Scientist: The surface this nanobody covers on its target, a PPM-type phosphatase domain-containing protein from Paenibacillus, is mostly strands and their adjoining loops.

The target sequence is: MGQDYITYKITDDSILFCVCDGVSQSFYGNLAAKYLGDSLLKFMSESDCFNSADSEVVKYKLSSGLQQMTAPATNMINHYELPSHIGGLFREVLEEKRLKGSETTFVCGKISYTADSNKGQITVAWLGDTAIRLFDHGTEIPGLVSGFSQWNRWSTCHGVMGEGPSILSMDLAKGSGGPNCIQIFTDGLMGYRNWKRYPENAELRQMIETSYNHVASDDVSFLEIRWN

The starting nanobody is: ELQLVESGGGLVQAGGSLTVSCAASGFTFSKYIMGWSRQAPGKERELVAAITRGGVAVYADTVKGRFTISRDNAKNTLYLQMNSLKPEDTAMYYCAAVNRPPYGLPPENYDYWGQGTQVTVSG

The predicted pose of the binder on its target:
Amino acid sequence: MGQDYITYKITDDSILFCVCDGVSQSFYGNLAAKYLGDSLLKFMSESDCFNSADSEVVKYKLSSGLQQMTAPATNMINHYELPSHIGGLFREVLEEKRLKGSETTFVCGKISYTADSNKGQITVAWLGDTAIRLFDHGTEIPGLVSGFSQWNRWSTCHGVMGEGPSILSMDLAKGSGGPNCIQIFTDGLMGYRNWKRYPENAELRQMIETSYNHVASDDVSFLEIRWN
Amino acid sequence: ELQLVESGGGLVQAGGSLTVSCAASGFTFSKYIMGWSRQAPGKERELVAAITRGGVAVYADTVKGRFTISRDNAKNTLYLQMNSLKPEDTAMYYCAAVNRPPYGLPPENYDYWGQGTQVTVSG
């Protein structure tokens, strides 16, 4: 059962996106993934938080938003009806997990770019260990993102767990040498975390294709956004 | 009257590459959000890629970094470069357009559609 959730919204000059990877050991991690993905997309649509080039402003406002999303999520989990065919010891184990809640990681962001002015902005926030790669016309830009941890996640019962969200926020300008492509992918790429370097695009495609040909290939999620 | 005409489909072997094109007329092309969708036999139409007026492109999970959408506003033409093609990519490919922001990428958010071009991947 897939626990990944990808959602995005296209506006005139911007793409808003979210990739959530539900925590398999939590109470139906897909519930947190879907709820948080939709809530983050709405948050980014309704506020100017992700328009700021100041990472600390983004982090502060996003952390406040994540906390505000928690109480309704707790309510959702408390009222979630387990399927009627689940009983016995398995049901008891699930009810214990419910008390800890549903949990997910996320990557979300806003990319704005206007060809007429050759100007734009990228803001990306992440909590967890979902992979993020940034490129300048095919050449990967190292060092723009860090702080990945499997222990950083969001809980329907506790809100942000571990360290708070990490932020990349920067202006995009013609000739700046900044990125023009972002790739985001989930744990279904089994070897990625053990690599001493980020994989090349051809290697990544092969890894995705290998996972696709496996029985569990639907667990691999991949989002790519390009500009310029 | 707005028209979208796809071309460039055909038969290609698995692992191969193909570019499909969409010629647009009857509107100010540069003011539209554009997209490519596909429909395989017996399946629902799915969006493959979309591109904003300003050139920001997003790609569906199902294509997994194998495709590139682009637009040439001087030629009123939308492109989809498809690499590393698989039999599962076999579908009718449709060009789509809208001049208002879509809320997500479901096909119902696009107002105008072309007739489609068939892409068949063997092998």
């Amino acid at each position: 059962m897939g626990q990944d959730y990808i959602t995005y919204k296209i506006t005139d000059d911007s793409i808003l996106f979210c990739v959530c990877d539900g925590v398999s050991q939590s109470f139906y991690g897909n519930l947190a993934a879907k709820y948080l993905g939709d809530s983050l997309l709405k948050f980014m649509s309704e506020s100017d938080c992700f328009n700021s080039a100041d990472s600390e402003v983004v982090k502060y406002k996003l952390s406040s938003g994540l906390q505000q999303m928690t109480a309704p999520a707790t309510n959702m989990i408390n009222h979630y009806e387990l399927p009627s065919h689940i009983g016995g010891l398995f049901r008891e184990v699930l009810e214990e997990k419910r008390l800890k809640g549903s949990e997910t990681t996320f990557v979300c962001g806003k990319i704005s770019y206007t060809a007429d002015s050759n100007k734009g902005q990228i803001t990306v926030a992440w909590l967890g260990d979902t992979a993020i790669r940034l490129f300048d016309h095919g050449t990967e830009i190292p060092g723009l993102v860090s702080g990945f941890s499997q222990w950083n996640r969001w809980s329907t019962c506790h809100g942000v767990m571990g360290e708070g969200p990490s932020i990349l926020s920067m202006d995009l300008a013609k000739g700046s040498g900044g990125p023009n492509c972002i790739q985001i992918f989930t744990d279904g790429l089994m070897g990625y975390r053990n690599w001493k370097r980020y994989p090349e695009n051809a290697e990544l495609r092969q890894m995705i294709e290998t996972s696709y040909n496996h029985v569990a290939s639907d667990d691999v999620s991949f989002l790519e956004i390009r500009w310029n | 009257e707005l028209q979208l005409v796809e071309s460039g489909g055909g038969l290609v072997q698995a692992g191969g590459s193909l570019t499909v094109s969409c010629a647009a007329s009857g509107f100010t092309f540069s003011k539209y959000i554009m997209g490519w969708s596909r429909q395989a036999p017996g399946k629902e139409r799915e969006l493959v890629a979309a591109i904003t007026r300003g050139g920001v492109a997003v790609y569906a999970d199902t294509v997994k970094g194998r495709f590139t959408i682009s637009r040439d506003n001087a030629k009123n033409t939308l492109y989809l470069q498809m690499n590393s093609l698989k039999p599962e990519d076999t579908a009718m490919y449709y060009c789509a357009a809208v001049n208002r922001p879509p809320y997500g990428l479901p096909p119902e958010n696009y107002d105008y559609w072309g007739q489609g071009t068939q892409v068949t991947v063997s092998g």

Colleague: All the structures and outcomes here are computed predictions, untested by experiment. Each step changes the baseline, meaning the best binder so far.

Scientist: What happens with p.Tyr103Trp, in CDR3?

Colleague: Predicted affinity decreases sharply. The binder's Tyr103 only grazes target Lys9, and with tryptophan the nanobody cannot be placed reliably. The larger ring may not fit, but so faint a contact explains little.

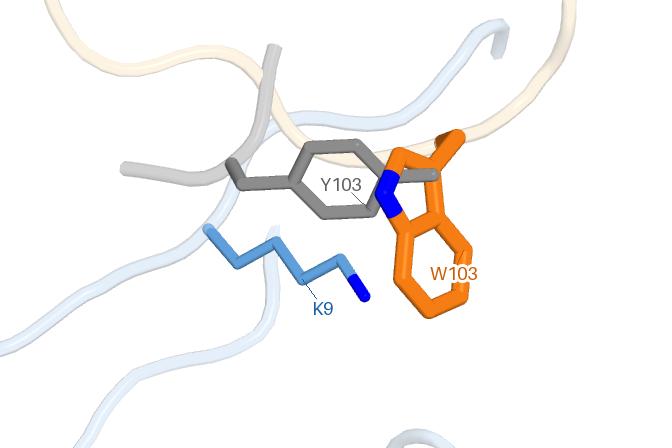
The p.Tyr103Trp change overlaid on the baseline pose, with the old side chain gray, the new one orange and target Lys9 blue. Each close-up shows one of several predicted models, with close polar atoms joined by dashes; the description keeps to bonds found in a majority of the models.

Scientist: And p.Val56Asn, in CDR2?

Colleague: The predicted effect is strongly negative. Binder Val56 rests against target Ile15, Ile111, Tyr113 and Trp227, while the variant has no dependable binding position. A polar amide probably pays to shed water without finding partners on this hydrophobic patch.

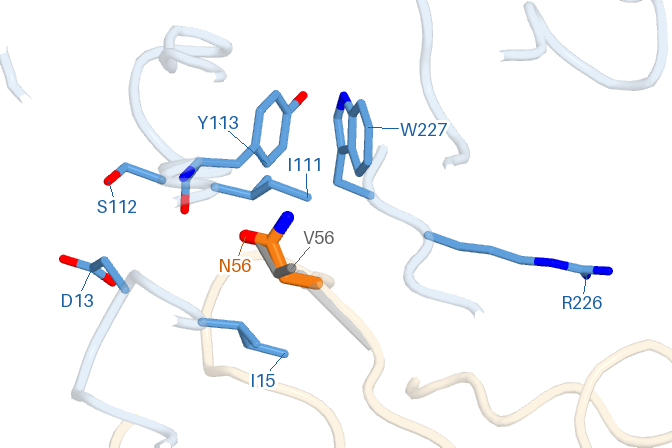
The p.Val56Asn change on the baseline pose, near target Ile15, Ile111, Tyr113 and Trp227.

Scientist: What about p.Thr52Met with p.Val58Trp, both in CDR2?

Colleague: The modelled interaction gets weaker. Binder Thr52 touches target Asp13 and Ile15, and binder Val58 sits among target Tyr8, Ile10, Ile15 and Ile225. The variant's placement is uncertain. Both replacements are bulkier, so crowding is plausible from either.

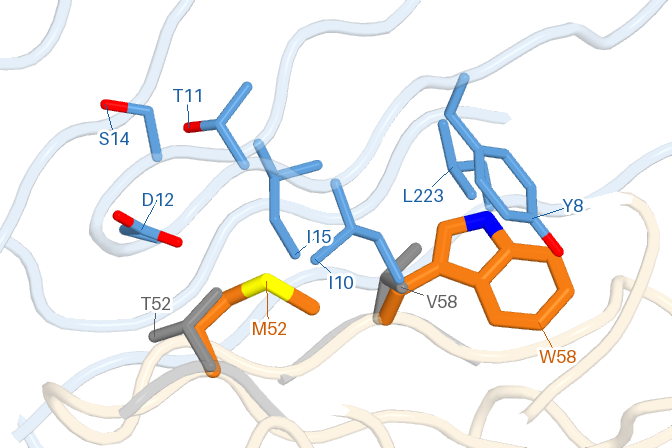
The p.Thr52Met and p.Val58Trp changes on the baseline pose, near target Tyr8, Ile10 and Ile15.

Scientist: How does p.Val58Ile fare?

Colleague: Predicted affinity increases, and this becomes the baseline. Isoleucine keeps valine's contacts and also reaches target Leu223, although binder Lys64 leaves target Ile208. An extra carbon seems to fill spare room in a hydrophobic pocket that tryptophan may overfill.

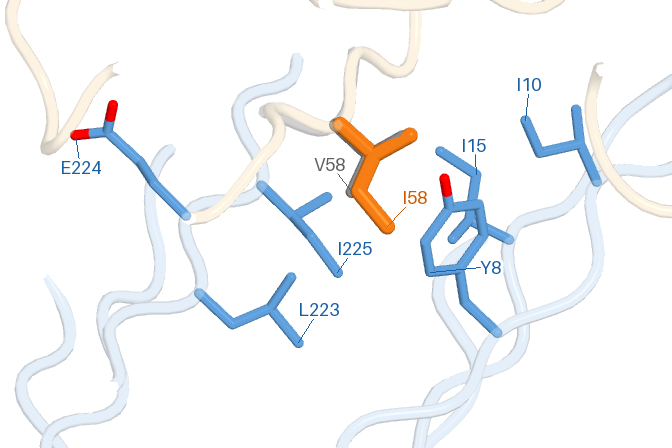
The p.Val58Ile change among target Tyr8, Ile10, Ile15, Leu223 and Ile225.

Scientist: On either side of it, what do p.Ala57Asp and p.Tyr59Glu do?

Colleague: They make the modelled interaction much weaker. Binder Ala57 and Tyr59 form backbone hydrogen bonds with target Arg226 and Glu224 respectively, and the tyrosine lies against both. The variant has no trustworthy pose. Losing the ring and adding negative charge near target Glu224 may disrupt this strand pairing.

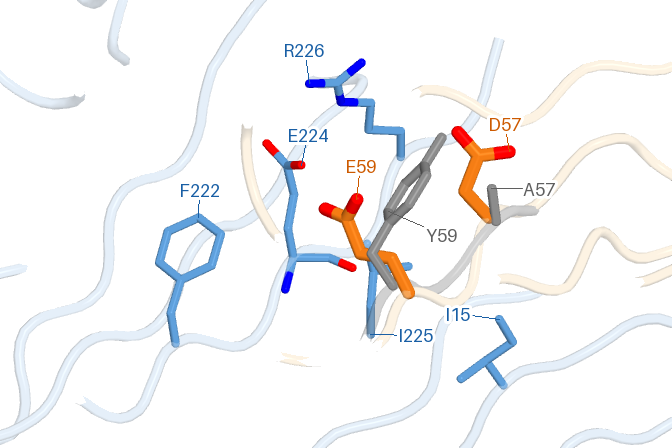
The p.Ala57Asp and p.Tyr59Glu changes on the baseline pose, beside target Glu224, Ile225 and Arg226.

Scientist: What comes of p.Val56Pro?

Colleague: Its predicted effect is negative. Proline still meets target Ile111, Tyr113 and Trp227 but misses Ile15. Elsewhere, binder Pro101 gains contact with target Thr11, while binder Lys64 loses its hydrogen bond to the backbone of target Val220. Proline is nonpolar too, so shape apparently matters here.

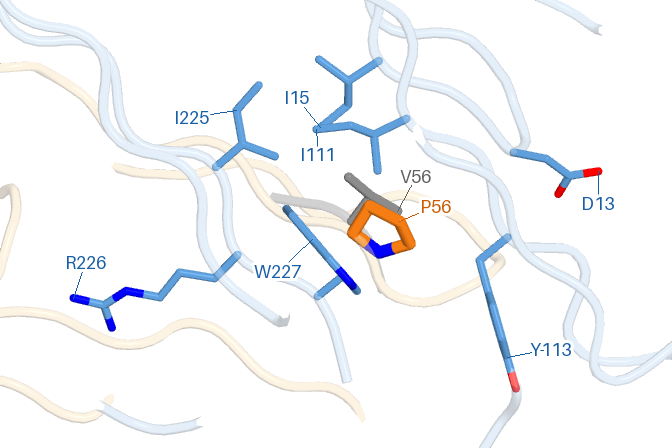
The p.Val56Pro change with target Ile15, Ile111, Tyr113 and Trp227.

Scientist: And p.Thr52Ser together with p.Ile58Val?

Colleague: There is a large decrease in predicted affinity, and no convincing pose. Returning to valine removes the carbon that reaches target Leu223, while serine lacks threonine's methyl group at a position touching target Asp13 and Ile15. The starting nanobody has a defined interface with that same valine, so serine probably contributes.

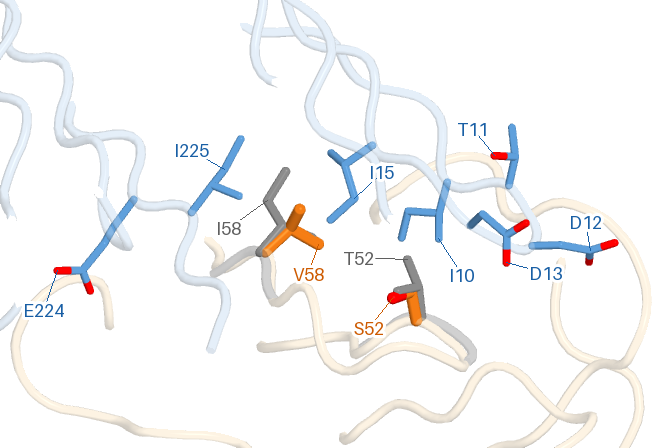
The p.Thr52Ser and p.Ile58Val changes on the baseline pose, near target Ile10, Asp13, Ile15 and Ile225.

Scientist: What if a step combines p.Val56Ile with p.Pro102Val in CDR3?

Colleague: The modelled interaction gets stronger, and both carry forward. Binder Ile56 keeps the hydrophobic patch and adds target Ser14 and Ser112. Binder Pro102 has no lasting contact, whereas Val102 lies against target Ile10 and forms a backbone hydrogen bond with it, perhaps using the amide hydrogen that proline lacks.

Nearby, binder Pro101 meets target Thr11 and binder Tyr103 settles against target Lys9 and Leu41, though binder Thr52 leaves target Asp13. Neither change can take sole credit.

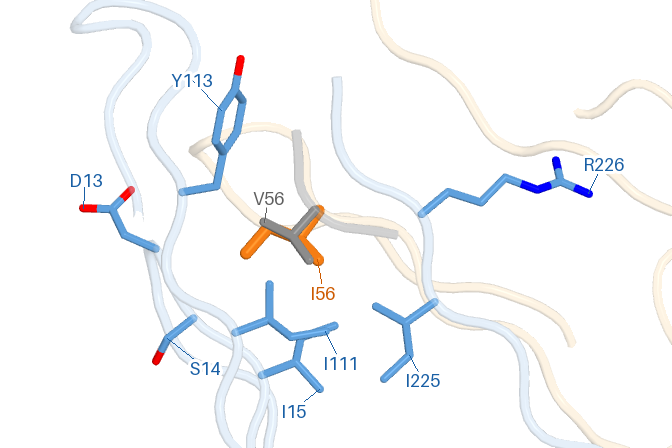
The p.Val56Ile change with target Ser14, Ile15, Ile111 and Tyr113.

Scientist: How about p.Arg53Tyr in CDR2 with p.Pro101Ile in CDR3?

Colleague: Predicted affinity decreases steeply. Binder Tyr53 keeps the backbone hydrogen bond and packing with target Asp12, but arginine's salt bridges to Asp12 and Asp13 vanish. Binder Ile33 also loses target Asp12. New contacts, from binder Ile101 to target Lys9 and binder Asp61 to target Tyr212, do not compensate. The missing positive charge beside this acidic loop is the likeliest cause, though it is not isolated.

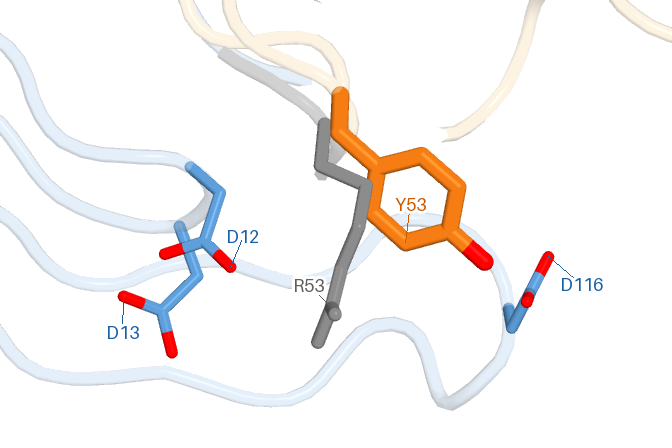
The p.Arg53Tyr change with target Asp12, Asp13 and Asp116.

Scientist: Further along CDR3, what follows from p.Leu105Ala and p.Pro107Ala?

Colleague: The predicted effect is positive, so both join the baseline. Binder Leu105 rests on target Tyr8, which Ala105 only brushes, and binder position 107 has no persistent contact either way. Binder Lys64 also loses target Phe222. These contacts do not explain the gain.

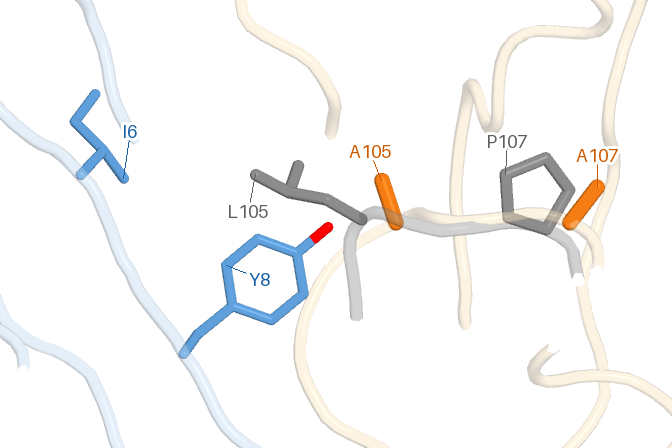
The p.Leu105Ala and p.Pro107Ala changes with target Ile6 and Tyr8.

Scientist: Back in CDR2, what about p.Gly54Leu with p.Tyr59Trp?

Colleague: That pair has a large negative predicted effect. Binder Gly54 skims target Asp12, Asp13, Tyr113 and Ala115. Leucine presses on Asp13 and Ala115, and binder Arg53 loses its salt bridge to that aspartate. Binder Trp59 keeps the backbone bond to target Glu224 but packs only against target Arg226. Leucine may crowd the acidic loop, although tryptophan could share the blame.

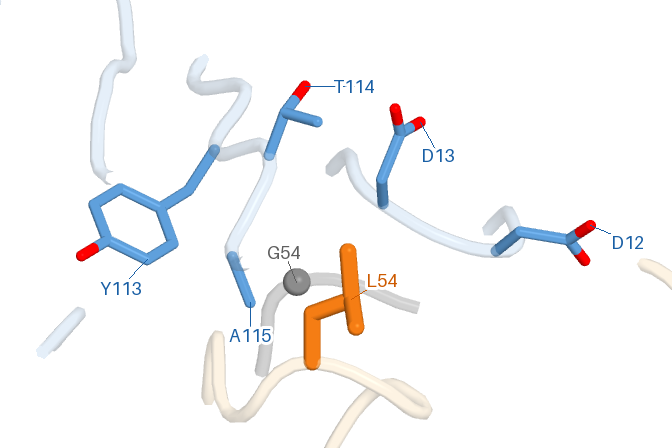
The p.Gly54Leu change with target Asp12, Asp13, Tyr113 and Ala115.

Scientist: And p.Ile33Asp in CDR1, alongside p.Ala105Gly?

Colleague: The modelled interaction gets far weaker, with no reliable placement. Binder Ile33 covers target Ile10, Thr11 and Asp12, so aspartate would trade hydrophobic packing for likely charge repulsion. Glycine removes a side chain that hardly reaches target Tyr8, but it might also loosen CDR3.

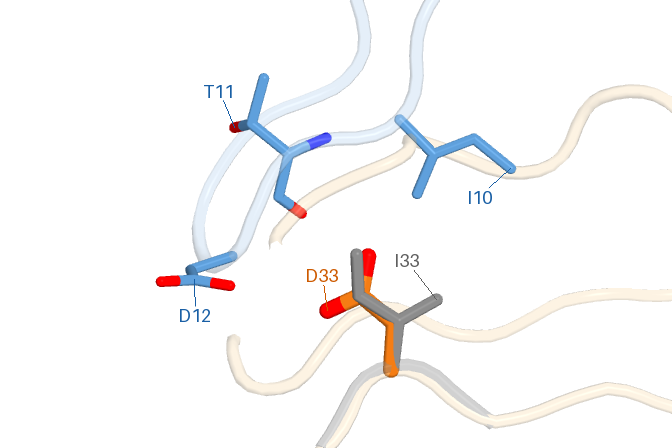
The p.Ile33Asp change on the baseline pose, beside target Ile10, Thr11 and Asp12.

Scientist: What do p.Tyr103Phe and p.Ala105Ile give?

Colleague: A decrease in predicted affinity. In this baseline, binder Tyr103 hydrogen-bonds to target Lys9. Phenylalanine loses that bond while still touching target Lys9 and Leu41, and binder Ile105 restores packing against target Tyr8. Either the missing hydroxyl or the renewed bulk could be responsible.

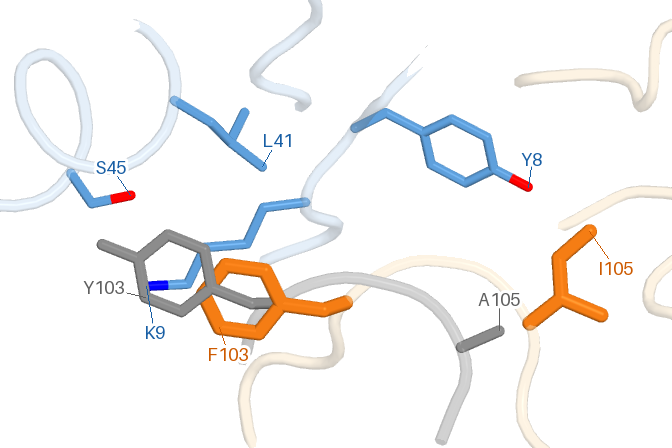
The p.Tyr103Phe and p.Ala105Ile changes with target Tyr8, Lys9, Leu41 and Ser45.

Scientist: How does p.Val102Ile with p.Tyr103Glu compare?

Colleague: Predicted affinity is about unchanged, and the baseline stays. Binder Ile102 keeps valine's backbone bond and packing with target Ile10. Binder Glu103 still touches target Lys9 but loses the hydrogen bond and the contact with target Leu41. Attraction to the lysine may compensate, or those contacts may matter little.

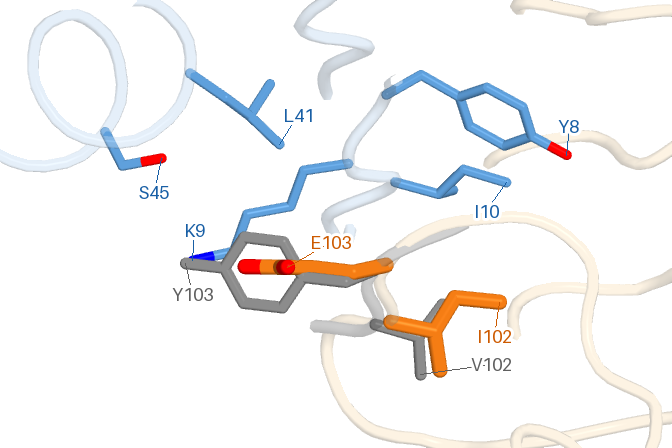
The p.Val102Ile and p.Tyr103Glu changes with target Lys9, Ile10 and Leu41.

Scientist: And p.Gly54Asp with p.Tyr103Phe?

Colleague: The predicted effect is heavily negative, and the binding position becomes uncertain. Aspartate replaces a glycine lying close to target Asp12 and Asp13, while phenylalanine lacks the hydroxyl for bonding to target Lys9. The earlier phenylalanine variant retains a pose, so suspicion falls on aspartate, through repulsion or crowding.

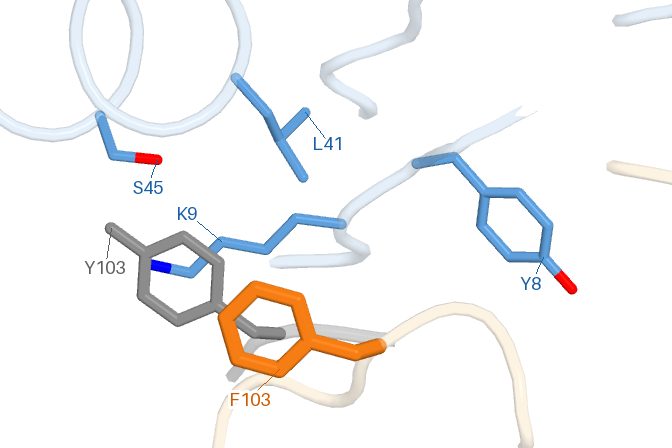
The p.Tyr103Phe change on the baseline pose, near target Tyr8, Lys9, Leu41 and Ser45.

Scientist: Which design comes out best overall?

Colleague: The one carrying p.Val56Ile, p.Val58Ile, p.Pro102Val, p.Leu105Ala and p.Pro107Ala. Its modelled interaction is much stronger than the starting nanobody's, and its interface is confidently predicted.

Its sequence is: ELQLVESGGGLVQAGGSLTVSCAASGFTFSKYIMGWSRQAPGKERELVAAITRGGIAIYADTVKGRFTISRDNAKNTLYLQMNSLKPEDTAMYYCAAVNRPVYGAPAENYDYWGQGTQVTVSG

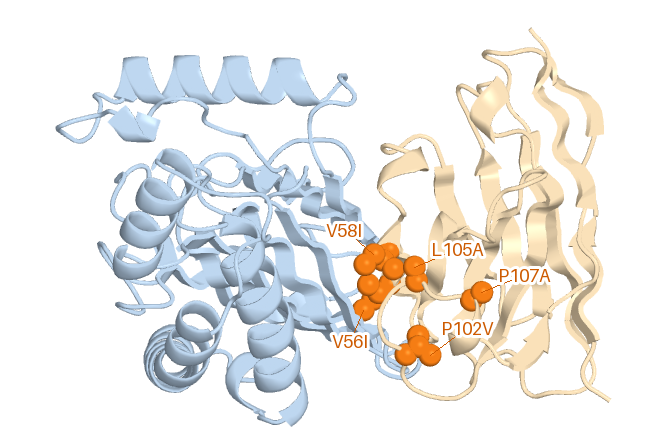
The whole final complex, with the target pale blue, the binder pale orange and side chains that differ from the start as orange spheres.

Scientist: So what does this target want from a binder?

Colleague: The predictions favor backbone pairing supported by closely fitted hydrophobic side chains. Binder Ala57 and Tyr59 pair with target Arg226 and Glu224, while binder Val102 and Gly104 pair with target Ile10 and Tyr8. Isoleucines at binder positions 56 and 58 suit the hydrophobic surface around target Ile15, with binder Thr52 and Ile33 alongside. Facing target Asp12 and Asp13, the favored binder residues are positively charged Arg53 and tiny Gly54. In CDR3, the best design has a branched residue at 102, tyrosine at 103 and alanines at 105 and 107, though Ile102 with Glu103 does about as well.

In the binder, the predictions argue against asparagine or proline at 56 and tryptophan at 103. With less certainty, because those changes come in pairs, they also disfavor losing Arg53, replacing Thr52, large side chains at 54 or 58, and acidic residues at 33, 54, 57 or 59.